User: The target is the small ribosomal subunit protein eS24 from Euryarchaeota, possibly just one domain of it, and the binder is an antibody Fv made of VH and VL.
Target sequence: MEFEITSDTRNELLGRRELRFILTYDGATPSRKEIRGKLCALNNINENLVVLDSLRTGYGRMQLDGFMRIYDTEEGRQRTERSYLLNRGEPKKEEEEA
Starting binder: VH: QVQLVQSGAEVKKPGSSVKVSCKASGGSINSYPVSWVRQAPGQGLEWMGWIVPRLGRTNYAQKFQGRVIITADESSNTAYMELNSLKSEDTAVYYCAKNKGLIINVDTGHIGLIFDIWGQGTMVTVSS VL: DIVLTQTPLSLPVSLGDQASISCRSSQSLLGGYFRNYLHWYLQKPGQSPKLLIYKVSNRFSGVPDRFSGSGSGTDFTLKISRVEAEDLGVYFCSQNSHSDTVTFGAGTKLELK

Computed backbone of the complex, before any changes:
Amino acid sequence: MEFEITSDTRNELLGRRELRFILTYDGATPSRKEIRGKLCALNNINENLVVLDSLRTGYGRMQLDGFMRIYDTEEGRQRTERSYLLNRGEPKKEEEEA
Amino acid sequence: QVQLVQSGAEVKKPGSSVKVSCKASGGSINSYPVSWVRQAPGQGLEWMGWIVPRLGRTNYAQKFQGRVIITADESSNTAYMELNSLKSEDTAVYYCAKNKGLIINVDTGHIGLIFDIWGQGTMVTVSS
Amino acid sequence: DIVLTQTPLSLPVSLGDQASISCRSSQSLLGGYFRNYLHWYLQKPGQSPKLLIYKVSNRFSGVPDRFSGSGSGTDFTLKISRVEAEDLGVYFCSQNSHSDTVTFGAGTKLELK
């Protein structure tokens, strides 16, 4: 699995870093959680500060184009992001039973 | 758009050291690997090493291991290449080059290297 | 280490000719950490090298479509369909398929007859 980080910029107004990337892979398409986890580990980023927004199939089935946002604080992340993006690619929590 | 501007030409004596700078503009030097490549007069290209400033990682060609030091300074947005124990055969034009993004095989940690923007070159002459 | 052998070392042409430059690798570039990381650069007289083609066949931004790359495994080719004066200079292939290190071919000089 190969990542190409194509842009890495700061959005000072929103207190976040914005990563665009191309993922090349073999076999089954990776999950959002796997992609987020590997990018965060590679860049030494706390996953609690991150939203992985878009994944689009690139040229052929073996390539994805992605966009990931990395906030300076969890408060900034929760304040800025829509709730469904905060929860996308996470295991569902058993709110009713937990 | 990124531009790489290198320090001026230098004349050195054998046994001395040289430190060449490579200042980036139009983007952060932390966004990509920076490589150093040299070209002796009338010769081909010879890769010396790279730095990935964001990851604090370096790698050097075996030929230069122990003589070359590649560094980066985020605050000045500048990469440096220092070559020690200079010999006459080190006379060359020294280029810095940025990579087309940061390309990583995440299973092995290896870096993919594609040089999309090059500095203007720095002539280093070593004469006795 | 992987050796890249370029042929010819010198290629005299007339403007408008088709030109073909070969780069042969001592090992297959399919078996490494990066499949087919074979790239082409042009160095015009007195200038820094410029990226033309990356990963065998991908033209870099701003490179005219008269440039094309092809090849597999050990044999790679750069073609120029109609040589223009701005295409003259030295062409280098490079690779880093098997390691974090780069090797270059010796270069092919494209020059007027």
């Amino acid at each position: 699995m190969e990542f190409e980080i194509t842009s890495d910029t700061r959005n000072e107004l929103l207190g976040r870093r914005e990563l665009r990337f191309i993922l090349t892979y073999d076999g089954a398409t990776p999950s959002r959680k796997e992609i987020r986890g590997k990018l965060c580990a590679l860049n030494n980023i706390n996953e609690n500060l991150v939203v992985l927004d878009s994944l689009r199939t690139g040229y052929g089935r073996m390539q994805l184009d992605g966009f990931m946002r990395i906030y300076d604080t969890e408060e900034g992340r929760q304040r800025t992001e829509r709730s469904y993006l905060l929860n996308r690619g996470e295991p569902k929590k058993e709110e009713e039973e937990a | 758009q990124v531009q790489l501007v290198q320090s001026g030409a230098e004349v050195k004596k054998p046994g001395s050291s040289v430190k060449v700078s490579c200042k980036a503009s139009g983007g952060s030097i932390n966004s990509y690997p920076v490589s150093w490549v040299r070209q002796a007069p009338g010769q081909g290209l010879e890769w010396m090493g790279w730095i990935v400033p964001r990851l604090g990682r370096t790698n050097y060609a075996q030929k230069f291991q122990g003589r070359v030091i590649i560094t980066a300074d985020e605050s000045s947005n500048t990469a440096y290449m220092e070559l020690n124990s200079l010999k006459s055969e080190d006379t060359a034009v020294y280029y810095c080059a940025k990579n087309k993004g940061l390309i990583i095989n995440v299973d092995t940690g290896h870096i993919g290297l594609i040089f999309d923007i090059w500095g203007q070159g720095t002539m280093v002459t070593v004469s006795s | 280490d992987i050796v890249l052998t370029q042929t010819p070392l010198s290629l005299p042409v007339s403007l408008g000719d088709q030109a073909s430059i070969s780069c042969r690798s001592s090992q297959s570039l399919l078996g490494g950490y990066f499949r087919n990381y074979l790239h082409w650069y042009l160095q015009k007289p007195g200038q820094s090298p410029k990226l033309l083609i990356y990963k065998v066949s991908n033209r870099f931004s701003g490179v005219p479509d008269r440039f094309s790359g092809s090849g597999s495994g050990t044999d790679f080719t750069l073609k120029i369909s109609r040589v223009e004066a701005e295409d003259l200079g030295v062409y280098f292939c490079s690779q880093n398929s098997h390691s974090d290190t780069v090797t270059f071919g010796a270069g092919t000089k494209l020059e007027l007859k």
Which part of the target does the binder sit on?

Reply: It sits on the target's first strand, M1 to T6, with nearby D8 and R17, and on a helix running through K38, A41, L42 and N43. The site mixes acids (E2, E4, D8), bases (R17, K38) and greasy side chains (I5, L42). In the starting model, CDR-H3 of VH does most of the work: the backbones of L102, I104 and V106 bond to those of I5, F3 and M1, while K100 forms a salt bridge with E4. In CDR-H2, R54 pairs with D8, and in VL, F34 and Y37 meet E2. Binder residues are counted sequentially along each chain, not by an antibody scheme. Structures and outcomes alike are computed, not measured: every statement about binding is a prediction drawn from how well a modelled interface scores.

User: Take a design with two substitutions in CDR-H3, VH G101N and VH D107E. What happens?

Reply: G101 only grazes the target's I5, while D107 bonds to the backbone of M1 and forms a salt bridge with K38. The pair is predicted to boost binding, so both substitutions are carried forward. N101 now hydrogen-bonds to E4 and rests against E4 and I5; E107 keeps the M1 bond and adds packing there, though its salt bridge is no longer seen. A likely reason is that asparagine brings a polar side chain where glycine has none, but the two changes are not separated.

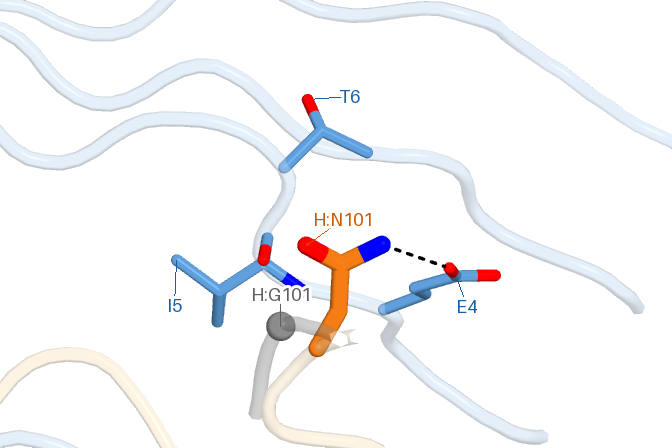
VH G101N beside target residues E4, I5 and T6, with the old side chain in gray, the new one in orange and the target in blue. Each close-up shows one of several predicted models, with close polar atoms joined by dashes; the discussion ignores those that don't recur across predictions.

User: On that best design so far, what do VH L55M in CDR-H2 and VL F34I in CDR-L1 do?

Reply: L55 lies at the edge of L42, and F34 packs against E2. Predicted affinity stays about the same, so neither substitution is kept. M55 still only brushes L42, and I34 loses most of the contact with E2. Elsewhere, VH I103 gains packing on E2 and VH E107 regains a salt bridge with K38, which may offset that loss.

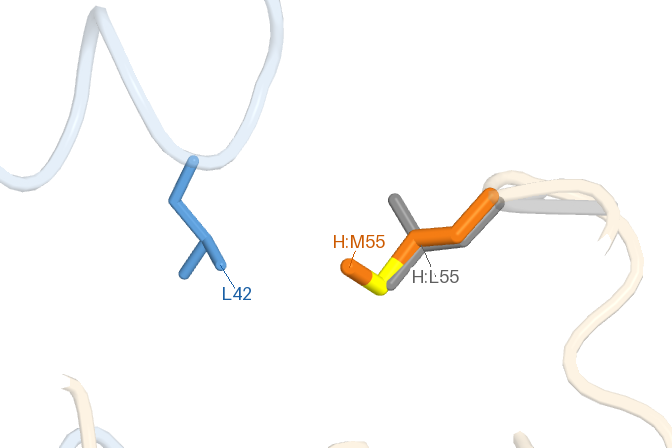
VH L55M near target residue L42.

User: Next come VH L102N in CDR-H3 and VL N58H in CDR-L2, again on the best design so far. How does that design fare?

Reply: L102 bonds backbone to backbone with I5 and packs on it; N58 has no steady contact with the target. The design ranks far worse and is dropped. N102 keeps both contacts with I5, H58 still touches nothing steadily, and VH N101 loses its packing on I5. That loss is a clue, but the contacts do not explain so large a predicted drop.

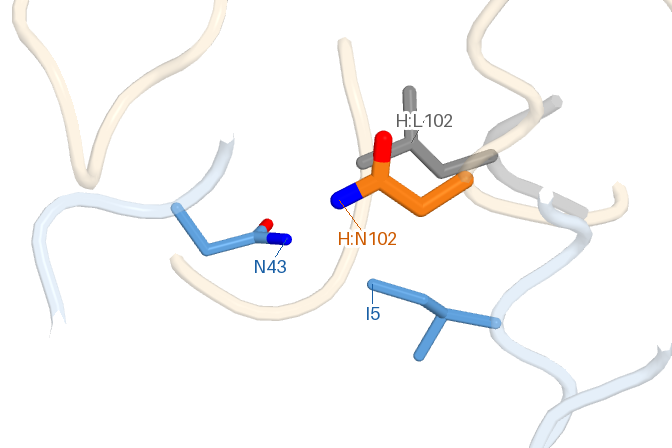
VH L102N near target residues I5 and N43.

User: What if VH N101 goes back to glycine, N101G, together with VL Y37L in CDR-L1?

Reply: In the best design so far, N101 bonds to E4 and packs on E4 and I5, while Y37 hydrogen-bonds to E2. Together, the substitutions are predicted to diminish binding, and the best design stays as it is. G101 merely skims I5, and L37 has no steady contact. New contacts appear elsewhere, including a salt bridge from VL K55 to E4, but they do not make up the difference. Both new side chains lack the polar groups that met the two acids, which probably matters, though the shares cannot be told apart.

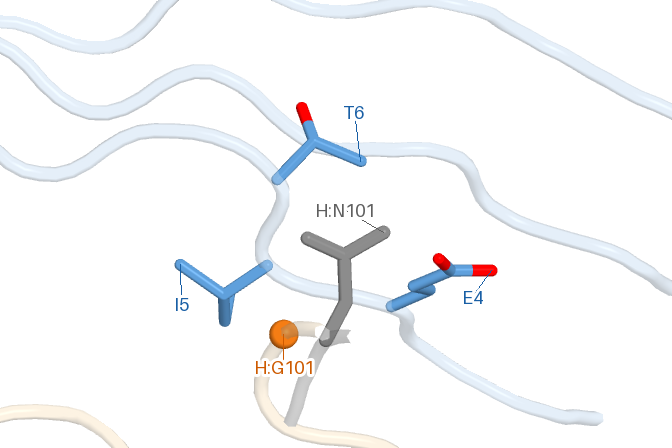
VH N101G near target residues E4, I5 and T6.

User: And VH Y32H in CDR-H1 with VL Y37R in CDR-L1?

Reply: Y32 has no steady contact with the target, and Y37 holds its hydrogen bond to E2. This design ranks better, and both substitutions are carried forward. R37 forms a salt bridge with E2, while H32 still makes no steady contact. Its neighbour VH S31 now bonds to D8 and packs on it. Placing a positive charge opposite the acid E2 is a plausible reason for the gain, although Y32H may contribute too.

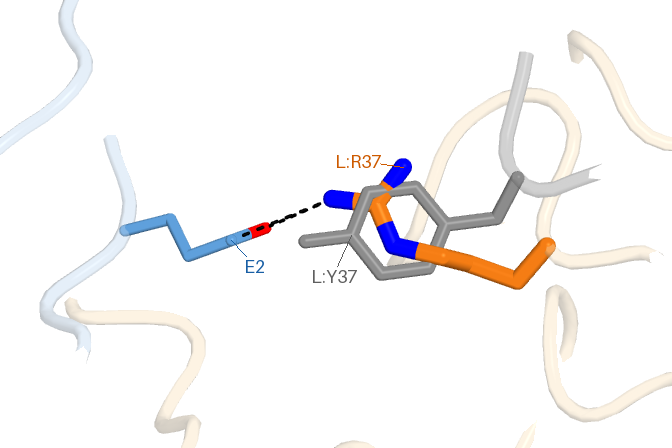
VL Y37R beside target residue E2.

User: Now VH L102Y and VH G109M, both in CDR-H3. Where does that design land?

Reply: L102 holds I5 through its backbone and its packing, and G109 just reaches L42. Predicted affinity decreases, so the substitutions are left out. Y102 keeps both contacts with I5, and M109 gains packing on L42, as might be expected of a larger, greasy side chain. But S31 loses D8, and V106 loses its packing on E2. Those losses may outweigh the gain.

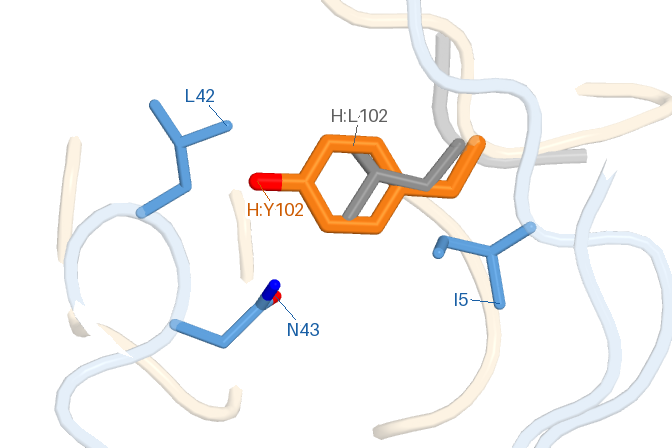
VH L102Y near target residues I5, L42 and N43.

User: Suppose the best design so far takes VH L55D in CDR-H2 and VH L102F in CDR-H3.

Reply: L55 now packs on N43, and L102 has its usual pair of contacts with I5. The result is a large predicted loss of binding, and nothing is kept. D55 has no steady contact, while F102 preserves what L102 had. S31 also lets go of D8, and R54 no longer packs on R17. Aspartate is smaller than leucine and charged, which may be why the N43 packing goes, but the two substitutions are not tested apart.

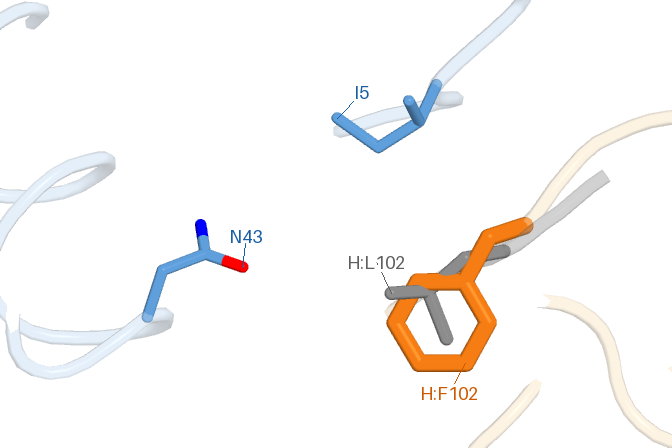
VH L102F near target residues I5 and N43.

User: How about VH L102K with VH G109D?

Reply: The starting points are the same: L102 on I5, G109 at the margin of L42. This design ranks far worse and is set aside. The model does not place the altered binder dependably, so there are no trustworthy new contacts to describe and no firm reason to give for either substitution.

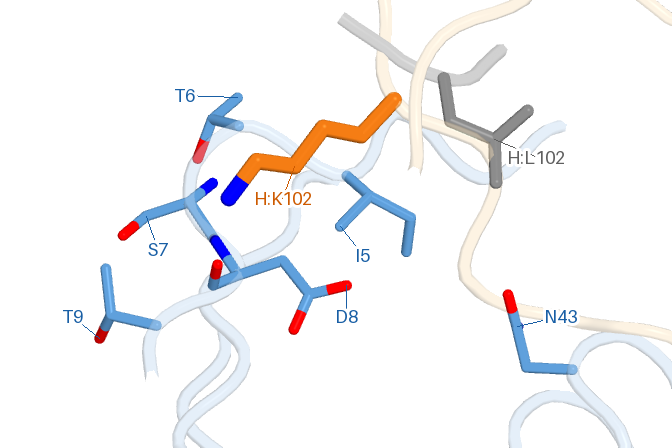
VH L102K laid onto the earlier design's pose, near target residues I5, T6, S7, D8, T9 and N43.

User: VH L55I and VH E107D are subtler. What do they do?

Reply: L55 packs on N43, and the side chain of E107 bonds to the backbone of M1 while packing on that residue. Even so, the pair is predicted to diminish binding, and the best design so far is unchanged. I55 has no steady contact. D107 keeps the bond to M1 but not the packing, perhaps because aspartate is shorter than glutamate.

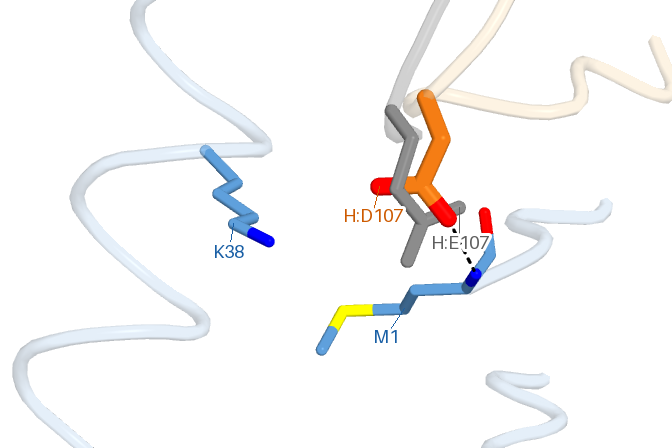
VH E107D near target residues M1 and K38.

User: Next, VH L102E and VH I104Y, two positions on the same loop.

Reply: L102 bonds to and packs on I5; I104 bonds backbone to backbone with F3 and packs on L42. Here the ranking barely moves, and the substitutions are not carried forward. E102 retains both I5 contacts, and Y104 retains its own while adding packing on F3, as a large aromatic side chain can. R54 gains a hydrogen bond to N43 but stops packing on R17, and S31 loses D8. Gains and losses may roughly cancel.

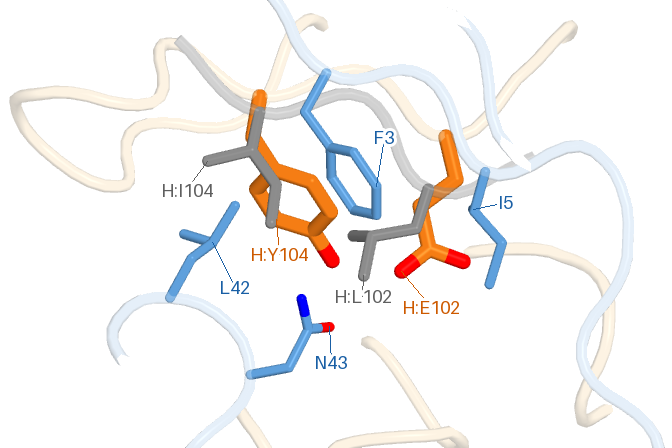
VH I104Y and VH L102E near target residues F3, I5, L42 and N43.

User: What about three at once: VH N30S in CDR-H1, VH G109R in CDR-H3 and VL K55E in CDR-L2?

Reply: N30 makes no steady contact, G109 hardly meets L42, and K55 forms a salt bridge with E4. Predicted affinity increases, and all three substitutions join the best design. R109 packs on L42, S30 remains without steady contact, and E55 gives up the salt bridge. V106 also loses its packing on E2. The longer side chain at 109 is the one visible gain at the changed positions, so it may be what helps, but nothing isolates it.

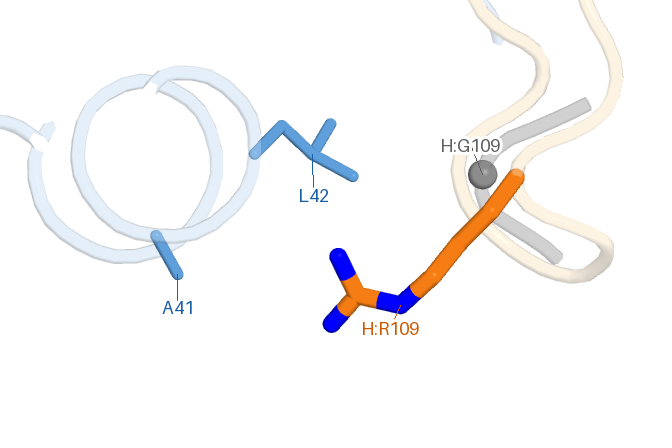
VH G109R near target residues A41 and L42.

User: Then VH S31I in CDR-H1 and VL R37E in CDR-L1?

Reply: S31 hydrogen-bonds to D8, and R37 is in its salt bridge with E2. The substitutions are predicted to diminish binding sharply, and both are dropped. I31 packs on I5, S7 and D8 but cannot replace serine's side-chain hydrogen bond. E37 has no steady contact, and N101 stops packing on I5. Setting an acid opposite the acid E2 probably hurts, though S31I could share the blame.

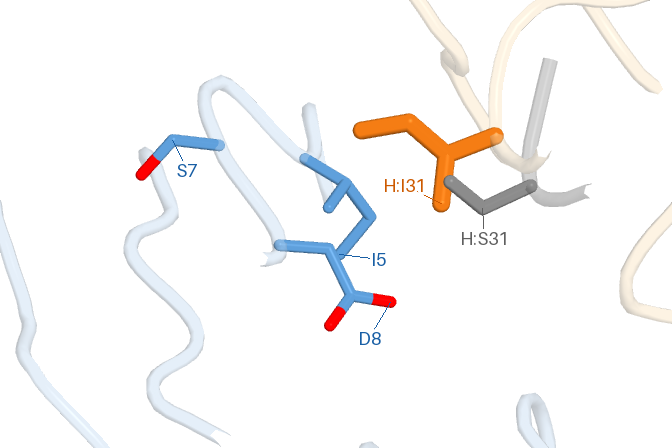
VH S31I near target residues I5, S7 and D8.

User: Back in CDR-H3, what do VH L102N and VH V106R do together?

Reply: L102 has its backbone bond and packing on I5. V106 bonds backbone to backbone with M1 and packs on M1, F3, K38 and L42. The design ranks far worse, so the best one stands. No reliable placement comes out of the model, which leaves no new contacts to compare. One possible reason is that a long, charged arginine fits poorly where a small, greasy valine was enclosed, but L102N changes as well.

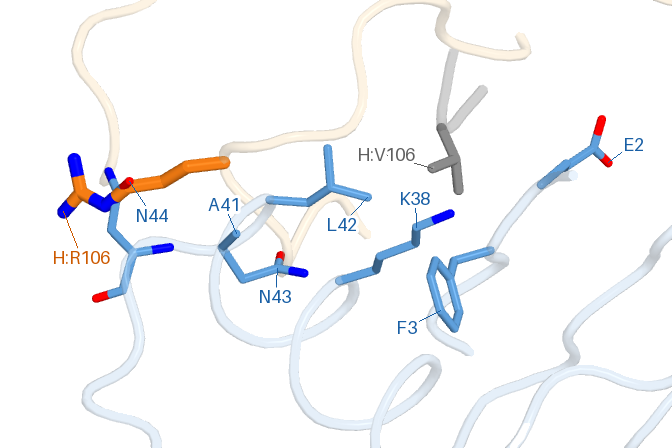
VH V106R laid onto the earlier design's pose, near target residues E2, F3, K38, A41, L42, N43 and N44.

User: And a gentler change there, VH V106M, with VH N105T beside it?

Reply: V106 has the same broad set of contacts, and N105 only brushes M1 and E2. Again the predicted loss is large, and neither substitution is kept. This model, too, lacks a dependable pose. Methionine is greasy like valine but longer, so size may be the difficulty at 106; N105T clouds that reading.

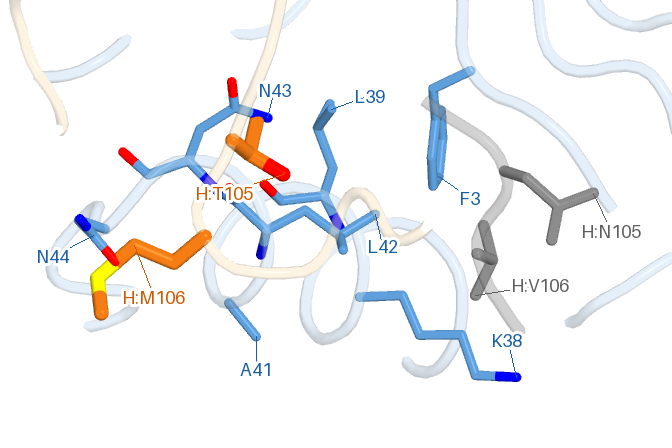
VH V106M and VH N105T laid onto the earlier design's pose, near target residues F3, K38, L39, A41, L42, N43 and N44.

User: What if three positions return to their starting residues: VH H32Y, VH R109G and VL R37Y?

Reply: H32 has no steady contact, R109 packs on L42, and R37 pairs with E2. This design ranks worse, and the best design so far keeps its residues. Y32 still touches nothing steadily, G109 scarcely reaches L42, and Y37 hydrogen-bonds to E2 without the salt bridge. Losing a positive charge beside E2 and a long side chain beside L42 fits the drop, though the three are not separated.

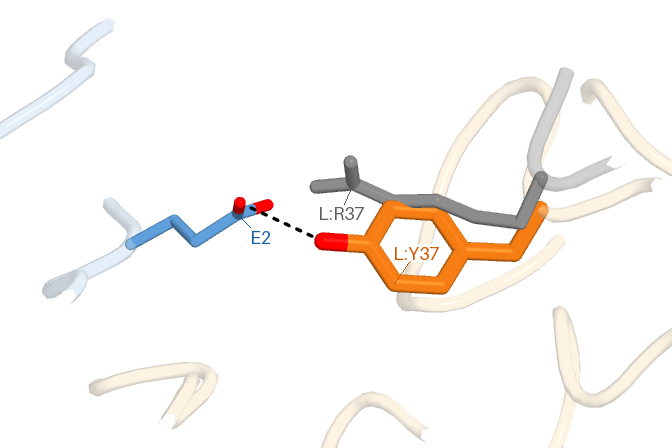
VL R37Y beside target residue E2.

User: So which design finishes on top?

Reply: The one that took in VH G101N and D107E, then VH Y32H and VL Y37R, then VH N30S and G109R with VL K55E. It is predicted to bind far better than the start.
Final sequence: VH: QVQLVQSGAEVKKPGSSVKVSCKASGGSISSHPVSWVRQAPGQGLEWMGWIVPRLGRTNYAQKFQGRVIITADESSNTAYMELNSLKSEDTAVYYCAKNKNLIINVETRHIGLIFDIWGQGTMVTVSS VL: DIVLTQTPLSLPVSLGDQASISCRSSQSLLGGYFRNRLHWYLQKPGQSPKLLIYEVSNRFSGVPDRFSGSGSGTDFTLKISRVEAEDLGVYFCSQNSHSDTVTFGAGTKLELK

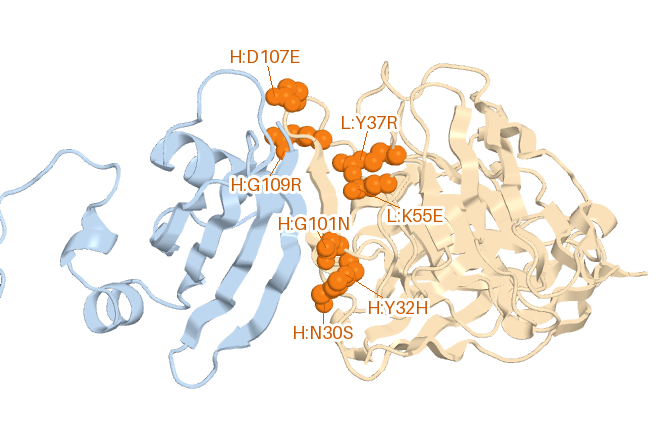
The whole final complex, with the target in pale blue, the binder in pale orange and the side chains that differ from the start as orange spheres.

User: What does this target want from a binder, then?

Reply: The predictions favor a CDR-H3 laid along the target's first strand, with the backbones of VH L102, I104 and V106 bonded to I5, F3 and M1. At 106 they favor a small, greasy side chain: both designs that replace valine fall far behind, though each carries a second substitution. Leucine is the safest choice at 102. Asparagine, tyrosine, phenylalanine and lysine all appear in designs that lose ground, yet glutamate comes out level alongside I104Y, so greasiness alone is not the rule.

Around that core, the acids want polar or positive partners. VH K100 and N101 meet E4, VH R54 and S31 meet D8, and VL 37 favors arginine facing E2; leucine or glutamate there appears only in losing designs. VH 107 favors glutamate, which reaches M1. VH 109 favors a long arginine over L42, while methionine also packs there but in a design that loses. VH L55 is best left as leucine: methionine is tolerated, but isoleucine and aspartate come with losses.

What to avoid, on these predictions, is an acid facing E2, a bulkier side chain at VH 106, and trading away the S31 bond to D8 for greasy contact. Most of these substitutions were modelled in company, so they are leads to test singly, not settled rules.